The target was a four helix bundle protein from Labilithrix luteola, or possibly one domain of it.

Target sequence: MLIKELAPIAEAIGRHDADLARQLRRAMSSVPLNVSEGAAQRGARRNSHYSIALGSAREALSALRTAAAWGYVPEPSADIIDRFDKVTATLYVIAQR

Starting antibody Fv, numbered sequentially along each chain: VH: EVQLQQSGPELVKPGASVKMSCKASGYTSSEDRVNWVKQSHGKSLEWIGRILLRNLKIFYNQKFKGKATLTVDKSSRTAHMELRSLTSADSALYFCVRILQTSDDLLEYWGQGTTVTVSS VL: DILLTQSPAILSVSPGERVSFSCRASQSVIDYLHWYQQRTNGSPRLVIKYASKLDSGIPSRFSGSGSGTDFTLSINSVESEDIADYYCQQNLAPPLTFGGGTKLEIK

This is the structural model for those sequences.
């Protein structure tokens, strides 16, 4: 799962900026939680949860890039970015219907 | 093509300090990050630290905190590393390594190295 | 600190043979594992980045694989110019760390 793979990065960020690490962890946790809640819903409620999951995925990637800009961690690798792109693309499609 | 020119070899006495330089020729960017790496006689490589040119933020390997000081002269775009309180354990080859703006956080461009020899 | 353990210390092979270099990380580095070549009296040169991606200008006989904790560099047909020391390096978390190196020799 993406959370398990990003845990080392979150830990590294936390050595420099505890608030940013918490933001990353919160955003990453929000993705699967809202996907699970959306899967139990229909209509506007379903779409709302998937939209929150999508926004959370984008927020997580932004936190990684912010940490890299400050020099706490390296830029996200191409594999990590591709995984985020796949997750956000899936959530976008699901949230449409 | 970026080339890194490091200052020449240093022969120094125990207890002294040494300051070495690393200057890029060719195209560079304010997004550059300058890393320093020690290579000991047994060929082991150790990361000393890095300085980010954009904001001058410095990250040290804890092992070298108090031993090494990283600086940059922005006007000449020359990175420096000072080693203090030298002992025979500090005798090594020291590389500067740059990461360019358009690449990831890789140690891509290595200088030729500066040899430091601490005489007894 | 993330420890990188390389094995074996020395690889001795004949020209044209396939050779593999091993690197094991003490904790997951995801794909933030890179391979360097250092010829005698030379500076390290990046060969493989992000576990498996060939750096620009590196011959296609070089390849890399692995993720997490176990990584391999391979040369599918060794040439005399490949005589060097090879190092793995992680940049996931400071301090950046290197493996102890593997020396490639030609019999």
């Amino acid at each position: 799962m993406l959370i398990k793979e990003l845990a080392p990065i979150a830990e590294a960020i936390g050595r420099h900026d505890a608030d940013l690490a918490r933001q990353l962890r919160r955003a990453m946790s929000s993705v699967p939680l809202n996907v699970s809640e959306g899967a139990a819903q229909r209509g506007a409620r379903r779409n709302s949860h998937y939209s929150i999951a999508l926004g959370s995925a984008r927020e997580a990637l932004s936190a990684l890039r912010t940490a890299a800009a400050w020099g706490y961690v390296p830029e996200p690798s191409a594999d990590i970015i591709d995984r985020f792109d796949k997750v956000t693309a899936t959530l976008y499609v699901i949230a449409q219907r | 093509e970026v080339q890194l020119q490091q200052s020449g070899p240093e022969l120094v006495k125990p207890g002294a300090s040494v300051k070495m330089s690393c200057k890029a020729s060719g195209y560079t960017s304010s997004e550059d990050r300058v890393n320093w790496v020690k290579q000991s006689h047994g060929k082991s490589l150790e990361w000393i630290g890095r300085i980010l040119l954009r904001n001058l933020k410095i990250f040290y390997n804890q092992k070298f905190k108090g031993k090494a000081t990283l600086t940059v002269d922005k006007s000449s775009r020359t990175a420096h590393m000072e080693l203090r309180s030298l002992t025979s354990a500090d005798s090594a080859l020291y590389f500067c390594v740059r990461i360019l703006q358009t690449s990831d956080d890789l140690l891509e461009y290595w200088g030729q190295g500066t040899t430091v020899t601490v005489s007894s | 600190d993330i420890l990188l353990t390389q094995s074996p210390a020395i690889l001795s092979v004949s020209p044209g043979e396939r050779v593999s270099f091993s690197c094991r990380a003490s904790q997951s580095v995801i794909d933030y594992l890179h391979w360097y070549q250092q010829r005698t009296n030379g500076s390290p040169r990046l060969v493989i980045k992000y576990a498996s991606k060939l750096d620009s200008g590196i011959p296609s006989r070089f390849s890399g694989s692995g993720s997490g904790t176990d990584f391999t560099l391979s040369i599918n047909s060794v040439e005399s110019e490949d005589i060097a020391d090879y190092y793995c390096q992680q940049n996931l978390a400071p301090p950046l760390t290197f493996g102890g190196g593997t020396k490639l020799e030609i019999k």

All structures and effects on binding described here were predicted by computer, and none was measured in the laboratory.

The first mutant combined heavy-chain L52I + light-chain Y32W. L52, in CDR-H2, had no steady contact with the target. Y32, in CDR-L1, packed against target P74, S77 and I80 and hydrogen-bonded to the backbone of E75 and S77. Predicted binding was much weaker, and no reliable complex could be modelled. The larger tryptophan may not have fitted the tyrosine's site, although the two mutations were not separated.

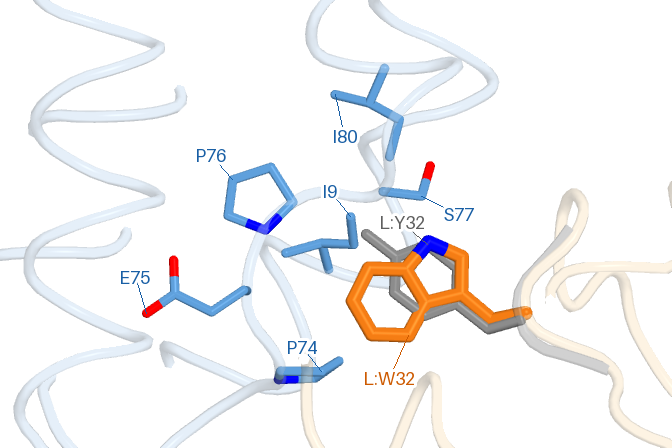
Light-chain Y32W overlaid on the parent pose near target P74, E75, S77 and I80, with the old side chain gray, the new one orange and target residues blue. The close-ups each come from a single predicted structure, whose polar contacts are dashed; a bond that most other predictions lack is treated as absent in the text.

Light-chain Y32L replaced the same tyrosine, which lay against target P74, S77 and I80, with no other mutation. It was predicted to destabilize the complex severely, leaving the binding position uncertain. Leucine is hydrophobic but has neither a flat ring nor a hydroxyl, so the site probably needed more than a nonpolar side chain.

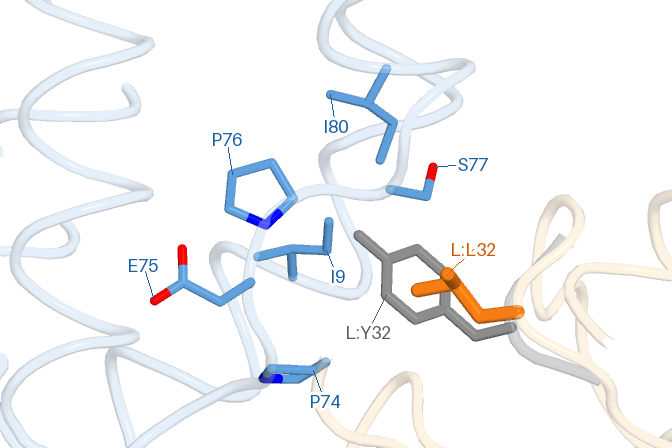
Light-chain Y32L overlaid on the parent pose, among target I9, P74 to S77 and I80.

Heavy-chain D104R reversed the charge of a CDR-H3 residue that had no consistent target contact. Predicted affinity increased, and this mutant became the parent sequence. The arginine packed against target E75 and formed a salt bridge with it. A long, positive side chain likely suited this acidic neighbor better than a short, negative one.

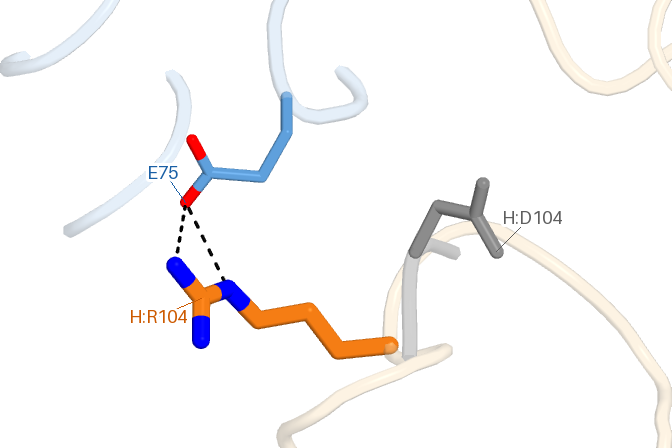
Heavy-chain D104R beside target E75, with the earlier binder overlaid on the new pose.

In heavy-chain E108D + light-chain P94L, the glutamate of CDR-H3 had made no steady contact, while the proline of CDR-L3 had grazed target R15, H16 and Y72. Predicted binding was stronger, and both mutations entered the parent sequence. D108 still had no regular target contact, and L94 lightly touched H16, G71 and Y72. Elsewhere, heavy-chain D105 gained a hydrogen bond to the backbone of target E75, and light-chain I30 gained packing against target I80. The loops may have settled more favorably, but neither mutation could be credited alone.

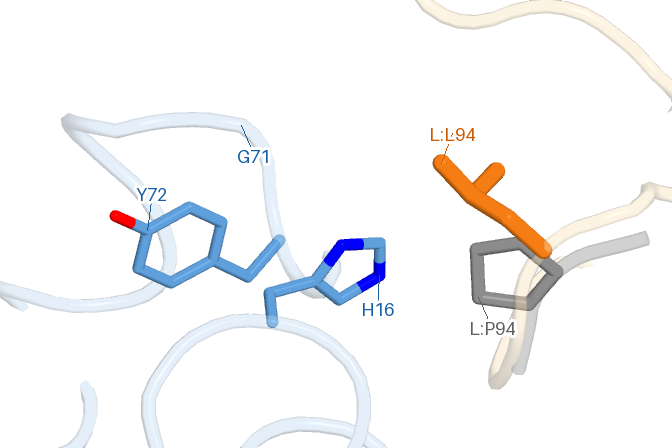
Light-chain P94L next to target H16, G71 and Y72.

Light-chain A93G removed the methyl group from a CDR-L3 residue that only brushed target A12. Predicted affinity was essentially unchanged, and the parent sequence was kept. Glycine brushed A12 as well, suggesting that the methyl group had contributed little.

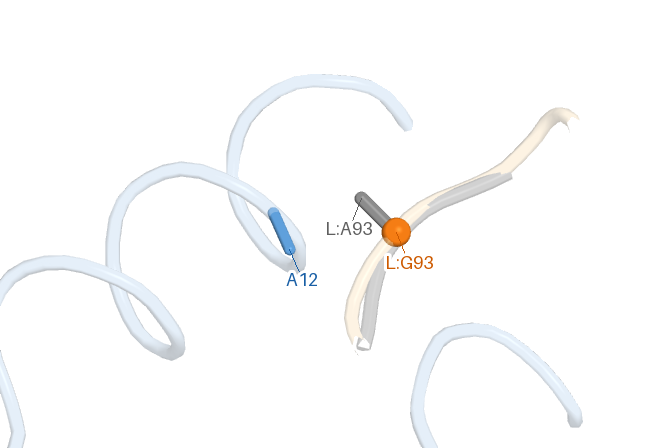
Light-chain A93G beside target A12.

Light-chain L92F enlarged a CDR-L3 side chain that rested on the helical target residues P8 and I9. Predicted affinity decreased sharply. Phenylalanine still packed on both, but light-chain I30 lost its contacts with target P8, I9 and I80. The bulkier ring probably crowded a hydrophobic patch that the two light-chain residues had shared.

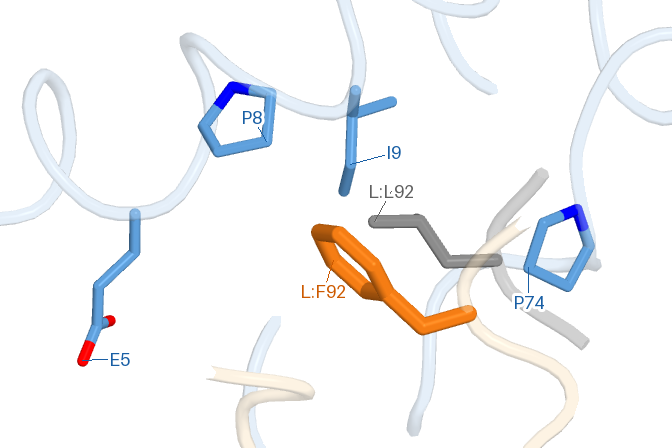
Light-chain L92F with target E5, P8, I9 and P74.

Heavy-chain F59L replaced a CDR-H2 ring that lay against target H16, G71 and Y72. The mutation was predicted to destabilize the complex. Leucine made only marginal contact with G71, and the hydrogen bonds from heavy-chain R33 and D105 to the target backbone at A68 and E75, respectively, disappeared. Leucine may have been a poor fit for this surface, with effects that spread to other loops.

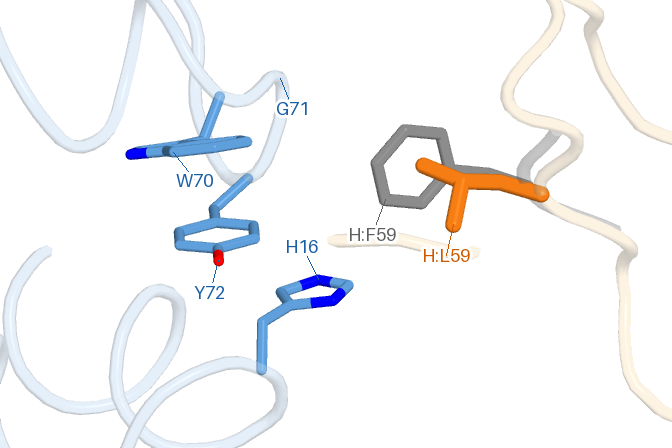
Heavy-chain F59L facing target H16, W70, G71 and Y72.

Heavy-chain N55H + F59S altered two CDR-H2 residues. N55 had skimmed target W70, and F59 had packed on H16, G71 and Y72. Predicted binding stayed about the same, so the parent sequence was retained. Neither new residue held a steady contact, and heavy-chain R33 lost its bond to target A68, while light-chain S28 began packing on target P8. That contact may have compensated, but it was unclear why this pair was tolerated when F59L was not. The ring at heavy-chain 59 was evidently dispensable in at least one setting.

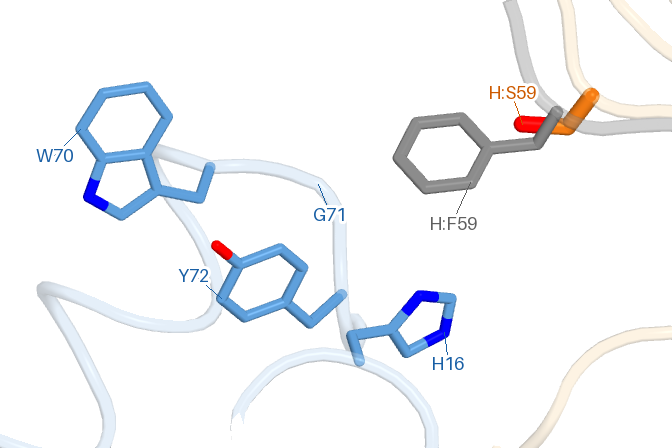
Heavy-chain F59S with target H16, W70, G71 and Y72.

Light-chain Y32L was tested again, now in the updated parent sequence, where the tyrosine still packed on target P74, S77 and I80 and bonded to the backbone of E75 and S77. Once more, predicted binding was far weaker and no dependable pose emerged. The mutations acquired since the earlier test apparently could not make up for the missing tyrosine.

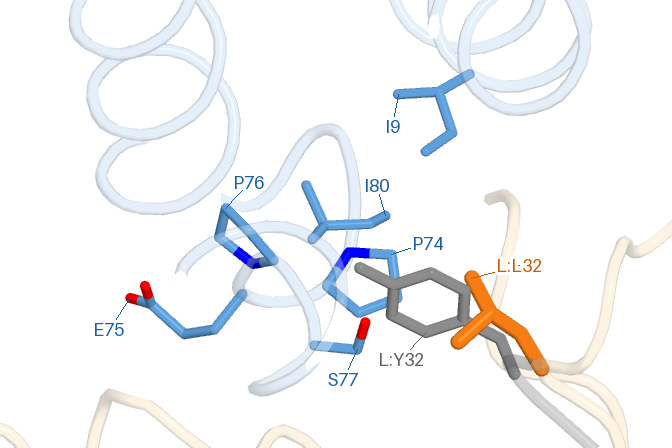
Light-chain Y32L amid target I9, P74 to S77 and I80.

Heavy-chain R33V + light-chain D31T removed two charged side chains. R33, in CDR-H1, had hydrogen-bonded to the backbone of target A68. D31, in CDR-L1, had hydrogen-bonded to target S77 while sitting close to the like-charged D79. Predicted affinity barely moved, and the pair was not carried forward. Neither replacement made a steady contact. The salt bridge from heavy-chain R104 to target E75 was also lost, as was the packing of light-chain I30 on target I80. Relief of the repulsion from D79 may have offset these losses.

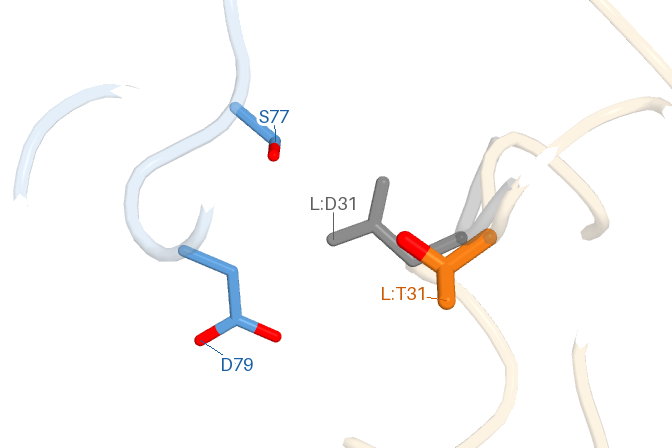
Light-chain D31T near target S77 and D79.

Light-chain D31Y put an aromatic residue in place of the aspartate that bonded to target S77 near D79. This was predicted to destabilize the complex greatly. The tyrosine hydrogen-bonded to S77 and packed against it, but its light-chain neighbors gave up contacts: I30 with target I80, Y32 with the E75 backbone, and Y50, in CDR-L2, with S77. The ring probably gained its place by displacing them.

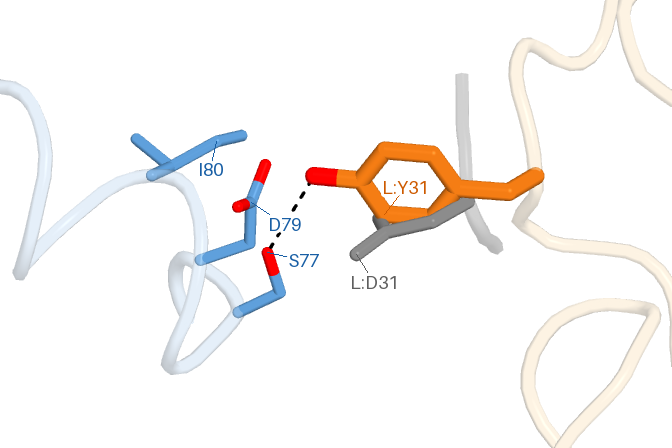
Light-chain D31Y with target S77, D79 and I80.

Light-chain I30L + Y32F made two conservative substitutions in CDR-L1. I30 had packed on target P8, I9 and I80, and Y32 had supplied packing and backbone hydrogen bonds around P74 to S77. There was no appreciable change in predicted binding, and the parent sequence stood. L30 packed on target E5, P8 and I9, while F32 kept the packing on P74, S77 and I80 without the hydrogen bonds. Set against the leucine mutants at light-chain 32, this suggested that the six-membered ring mattered more than its hydroxyl, though I30L could have masked a loss.

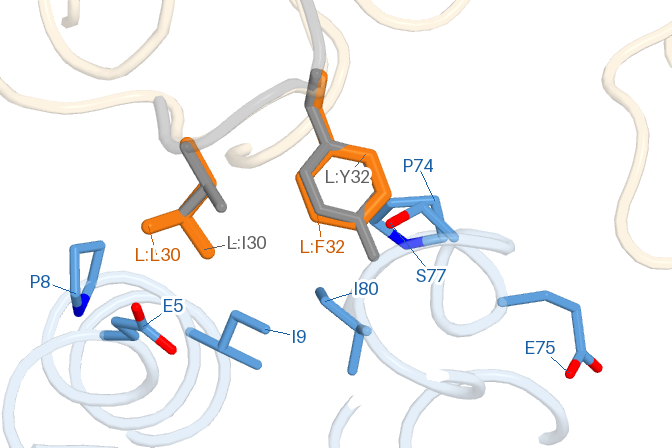
Light-chain I30L + Y32F against target P8, I9, P74, S77 and I80.

Light-chain L94R introduced a charge where leucine had lightly touched target H16, G71 and Y72. Predicted affinity decreased. Arginine formed a hydrogen bond to the G71 backbone, but heavy-chain F59 stopped packing on target H16 and G71, and heavy-chain R33 lost its bond to target A68. The long side chain likely competed with F59 for the same part of the target.

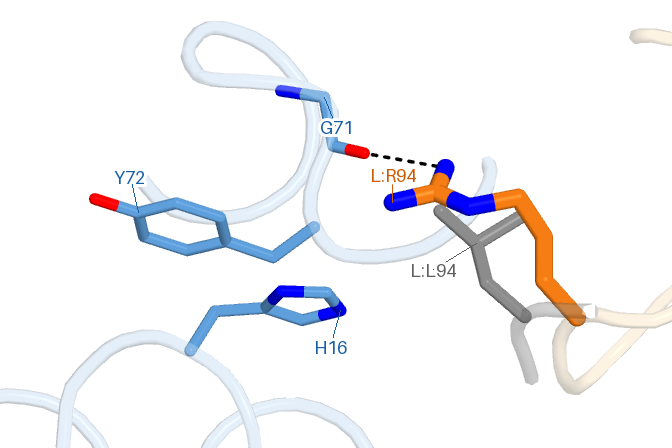
Light-chain L94R beside target H16, G71 and Y72.

Heavy-chain R54E reversed the charge at a CDR-H2 position with no steady target contact. The mutation was predicted to stabilize the complex and was adopted into the parent sequence. Glutamate only grazed target A69, too little to explain the gain. One possibility is a more favorable charge balance in a loop close to heavy-chain R50 and K57.

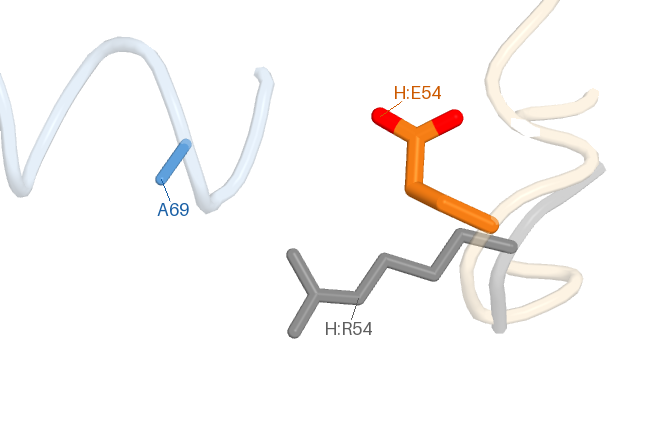
Heavy-chain R54E near target A69.

Light-chain I30R + Y32G replaced the isoleucine that now packed on target P8 and I80, together with the tyrosine that packed on P74, S77 and I80 and bonded to the nearby backbone. Predicted binding was far weaker, and the antibody could not be placed with confidence. Losing the ring might have been enough, given the Y32L results, so the cost of a charge on the hydrophobic patch could not be judged separately.

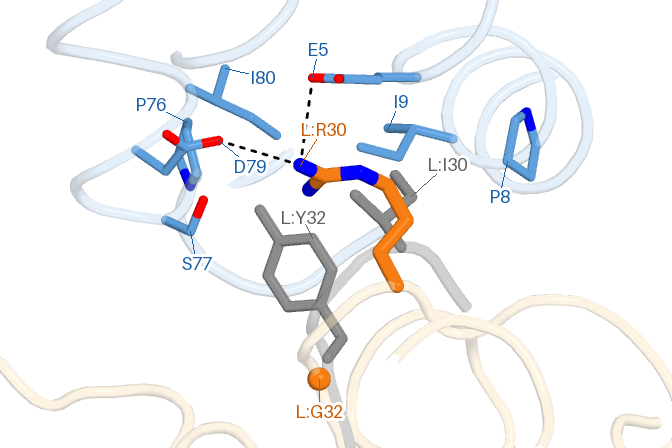
Light-chain I30R + Y32G with target P8, I9, S77, D79 and I80.

Heavy-chain R33T shortened the side chain that hydrogen-bonded to the backbone of target A68. Predicted affinity held roughly level, and the mutation was not kept. Threonine had no steady contact, and heavy-chain D105 no longer packed on target P74. As with the mutant containing R33V, the bond to A68 appeared to be expendable.

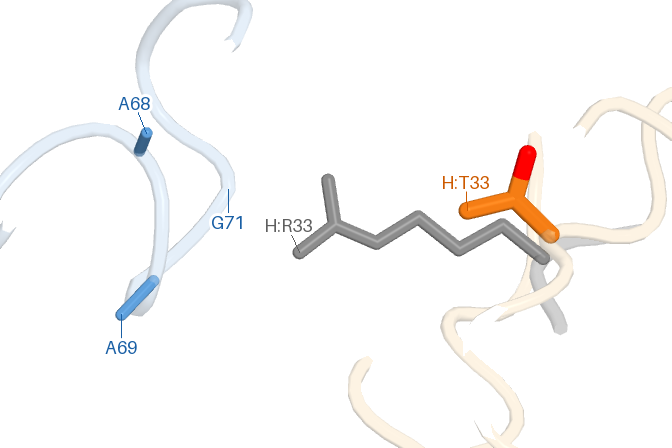
Heavy-chain R33T near target A68, A69 and G71.

Light-chain L92A trimmed the leucine that packed on target P8 and I9. Predicted binding weakened, though less than with L92F. Alanine made only glancing contact with target I9, A12, V73 and P74. Light-chain Y32 picked up packing on target I9, while light-chain I30 lost P8. Alanine probably underfilled a space that phenylalanine had overfilled.

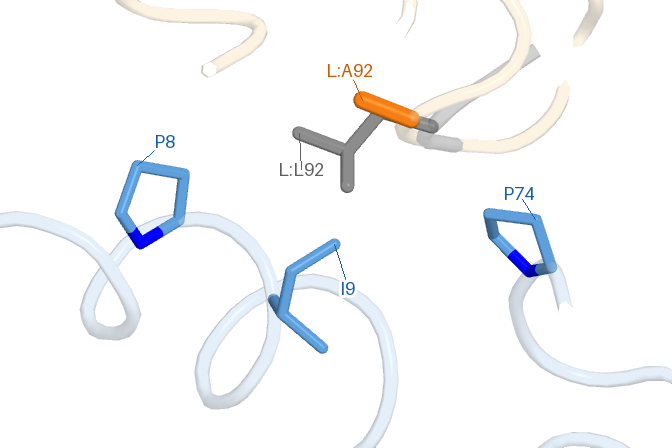
Light-chain L92A with target P8, I9 and P74.

Light-chain D31K placed a positive charge where aspartate had bonded to target S77 beside the acidic D79. The result was a decrease in predicted affinity. Lysine formed no salt bridge or other steady contact, and light-chain I30 and Y50 lost their packing on target I80 and S77, respectively. Since tyrosine also fared poorly and threonine was tolerated in a double mutant, compact size may have mattered more here than charge.

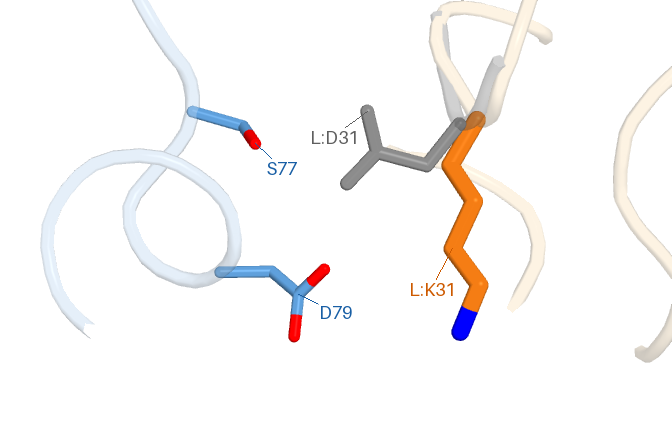
Light-chain D31K near target S77 and D79.

The best design was the parent sequence carrying heavy-chain R54E + D104R + E108D and light-chain P94L. Its predicted binding was much stronger than that of the starting antibody, and its interface was modelled with confidence. In that model, light-chain L94 made a backbone hydrogen bond to target R15, while the salt bridge between heavy-chain R104 and target E75 was not among the steady contacts.

Final sequence: VH: EVQLQQSGPELVKPGASVKMSCKASGYTSSEDRVNWVKQSHGKSLEWIGRILLENLKIFYNQKFKGKATLTVDKSSRTAHMELRSLTSADSALYFCVRILQTSRDLLDYWGQGTTVTVSS VL: DILLTQSPAILSVSPGERVSFSCRASQSVIDYLHWYQQRTNGSPRLVIKYASKLDSGIPSRFSGSGSGTDFTLSINSVESEDIADYYCQQNLALPLTFGGGTKLEIK

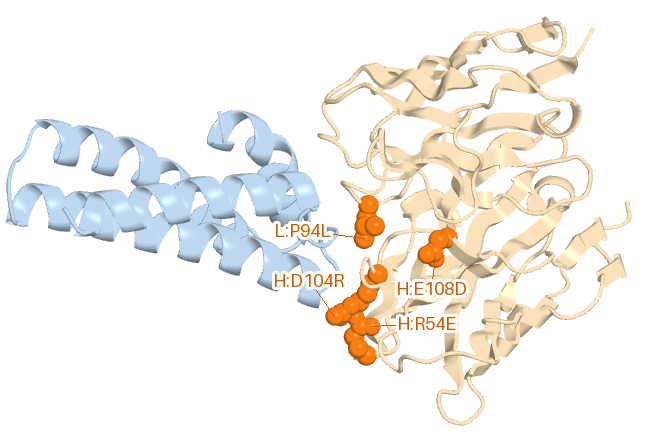
The whole final complex, with the target pale blue, the binder pale orange and the side chains that differ from the start as orange spheres.

Overall, the predictions favored a closely fitting light-chain surface over target P8, I9, I80 and the P74 to S77 loop. Light-chain 32 needed a tyrosine-sized aromatic ring, with phenylalanine tolerated alongside I30L. Light-chain 92 was best as leucine, and light-chain 30 suited a branched hydrophobic residue. Light-chain 31 favored a short polar side chain, leaving room for light-chain Y50 to pack on target S77.

Around this core, the predictions favored arginine at heavy-chain 104 near target E75, glutamate at heavy-chain 54, and leucine at light-chain 94 paired with aspartate at heavy-chain 108. Phenylalanine was preferred to leucine at heavy-chain 59, against target H16, G71 and Y72, although serine was tolerated with N55H. Heavy-chain 33 and light-chain 93 accepted smaller residues. The mutations to avoid were those that removed the ring at light-chain 32, enlarged or shrank light-chain 92, or put long or bulky side chains at light-chain 31 or arginine at light-chain 94. A new hydrogen bond did not raise predicted affinity when it came at the expense of neighboring packing.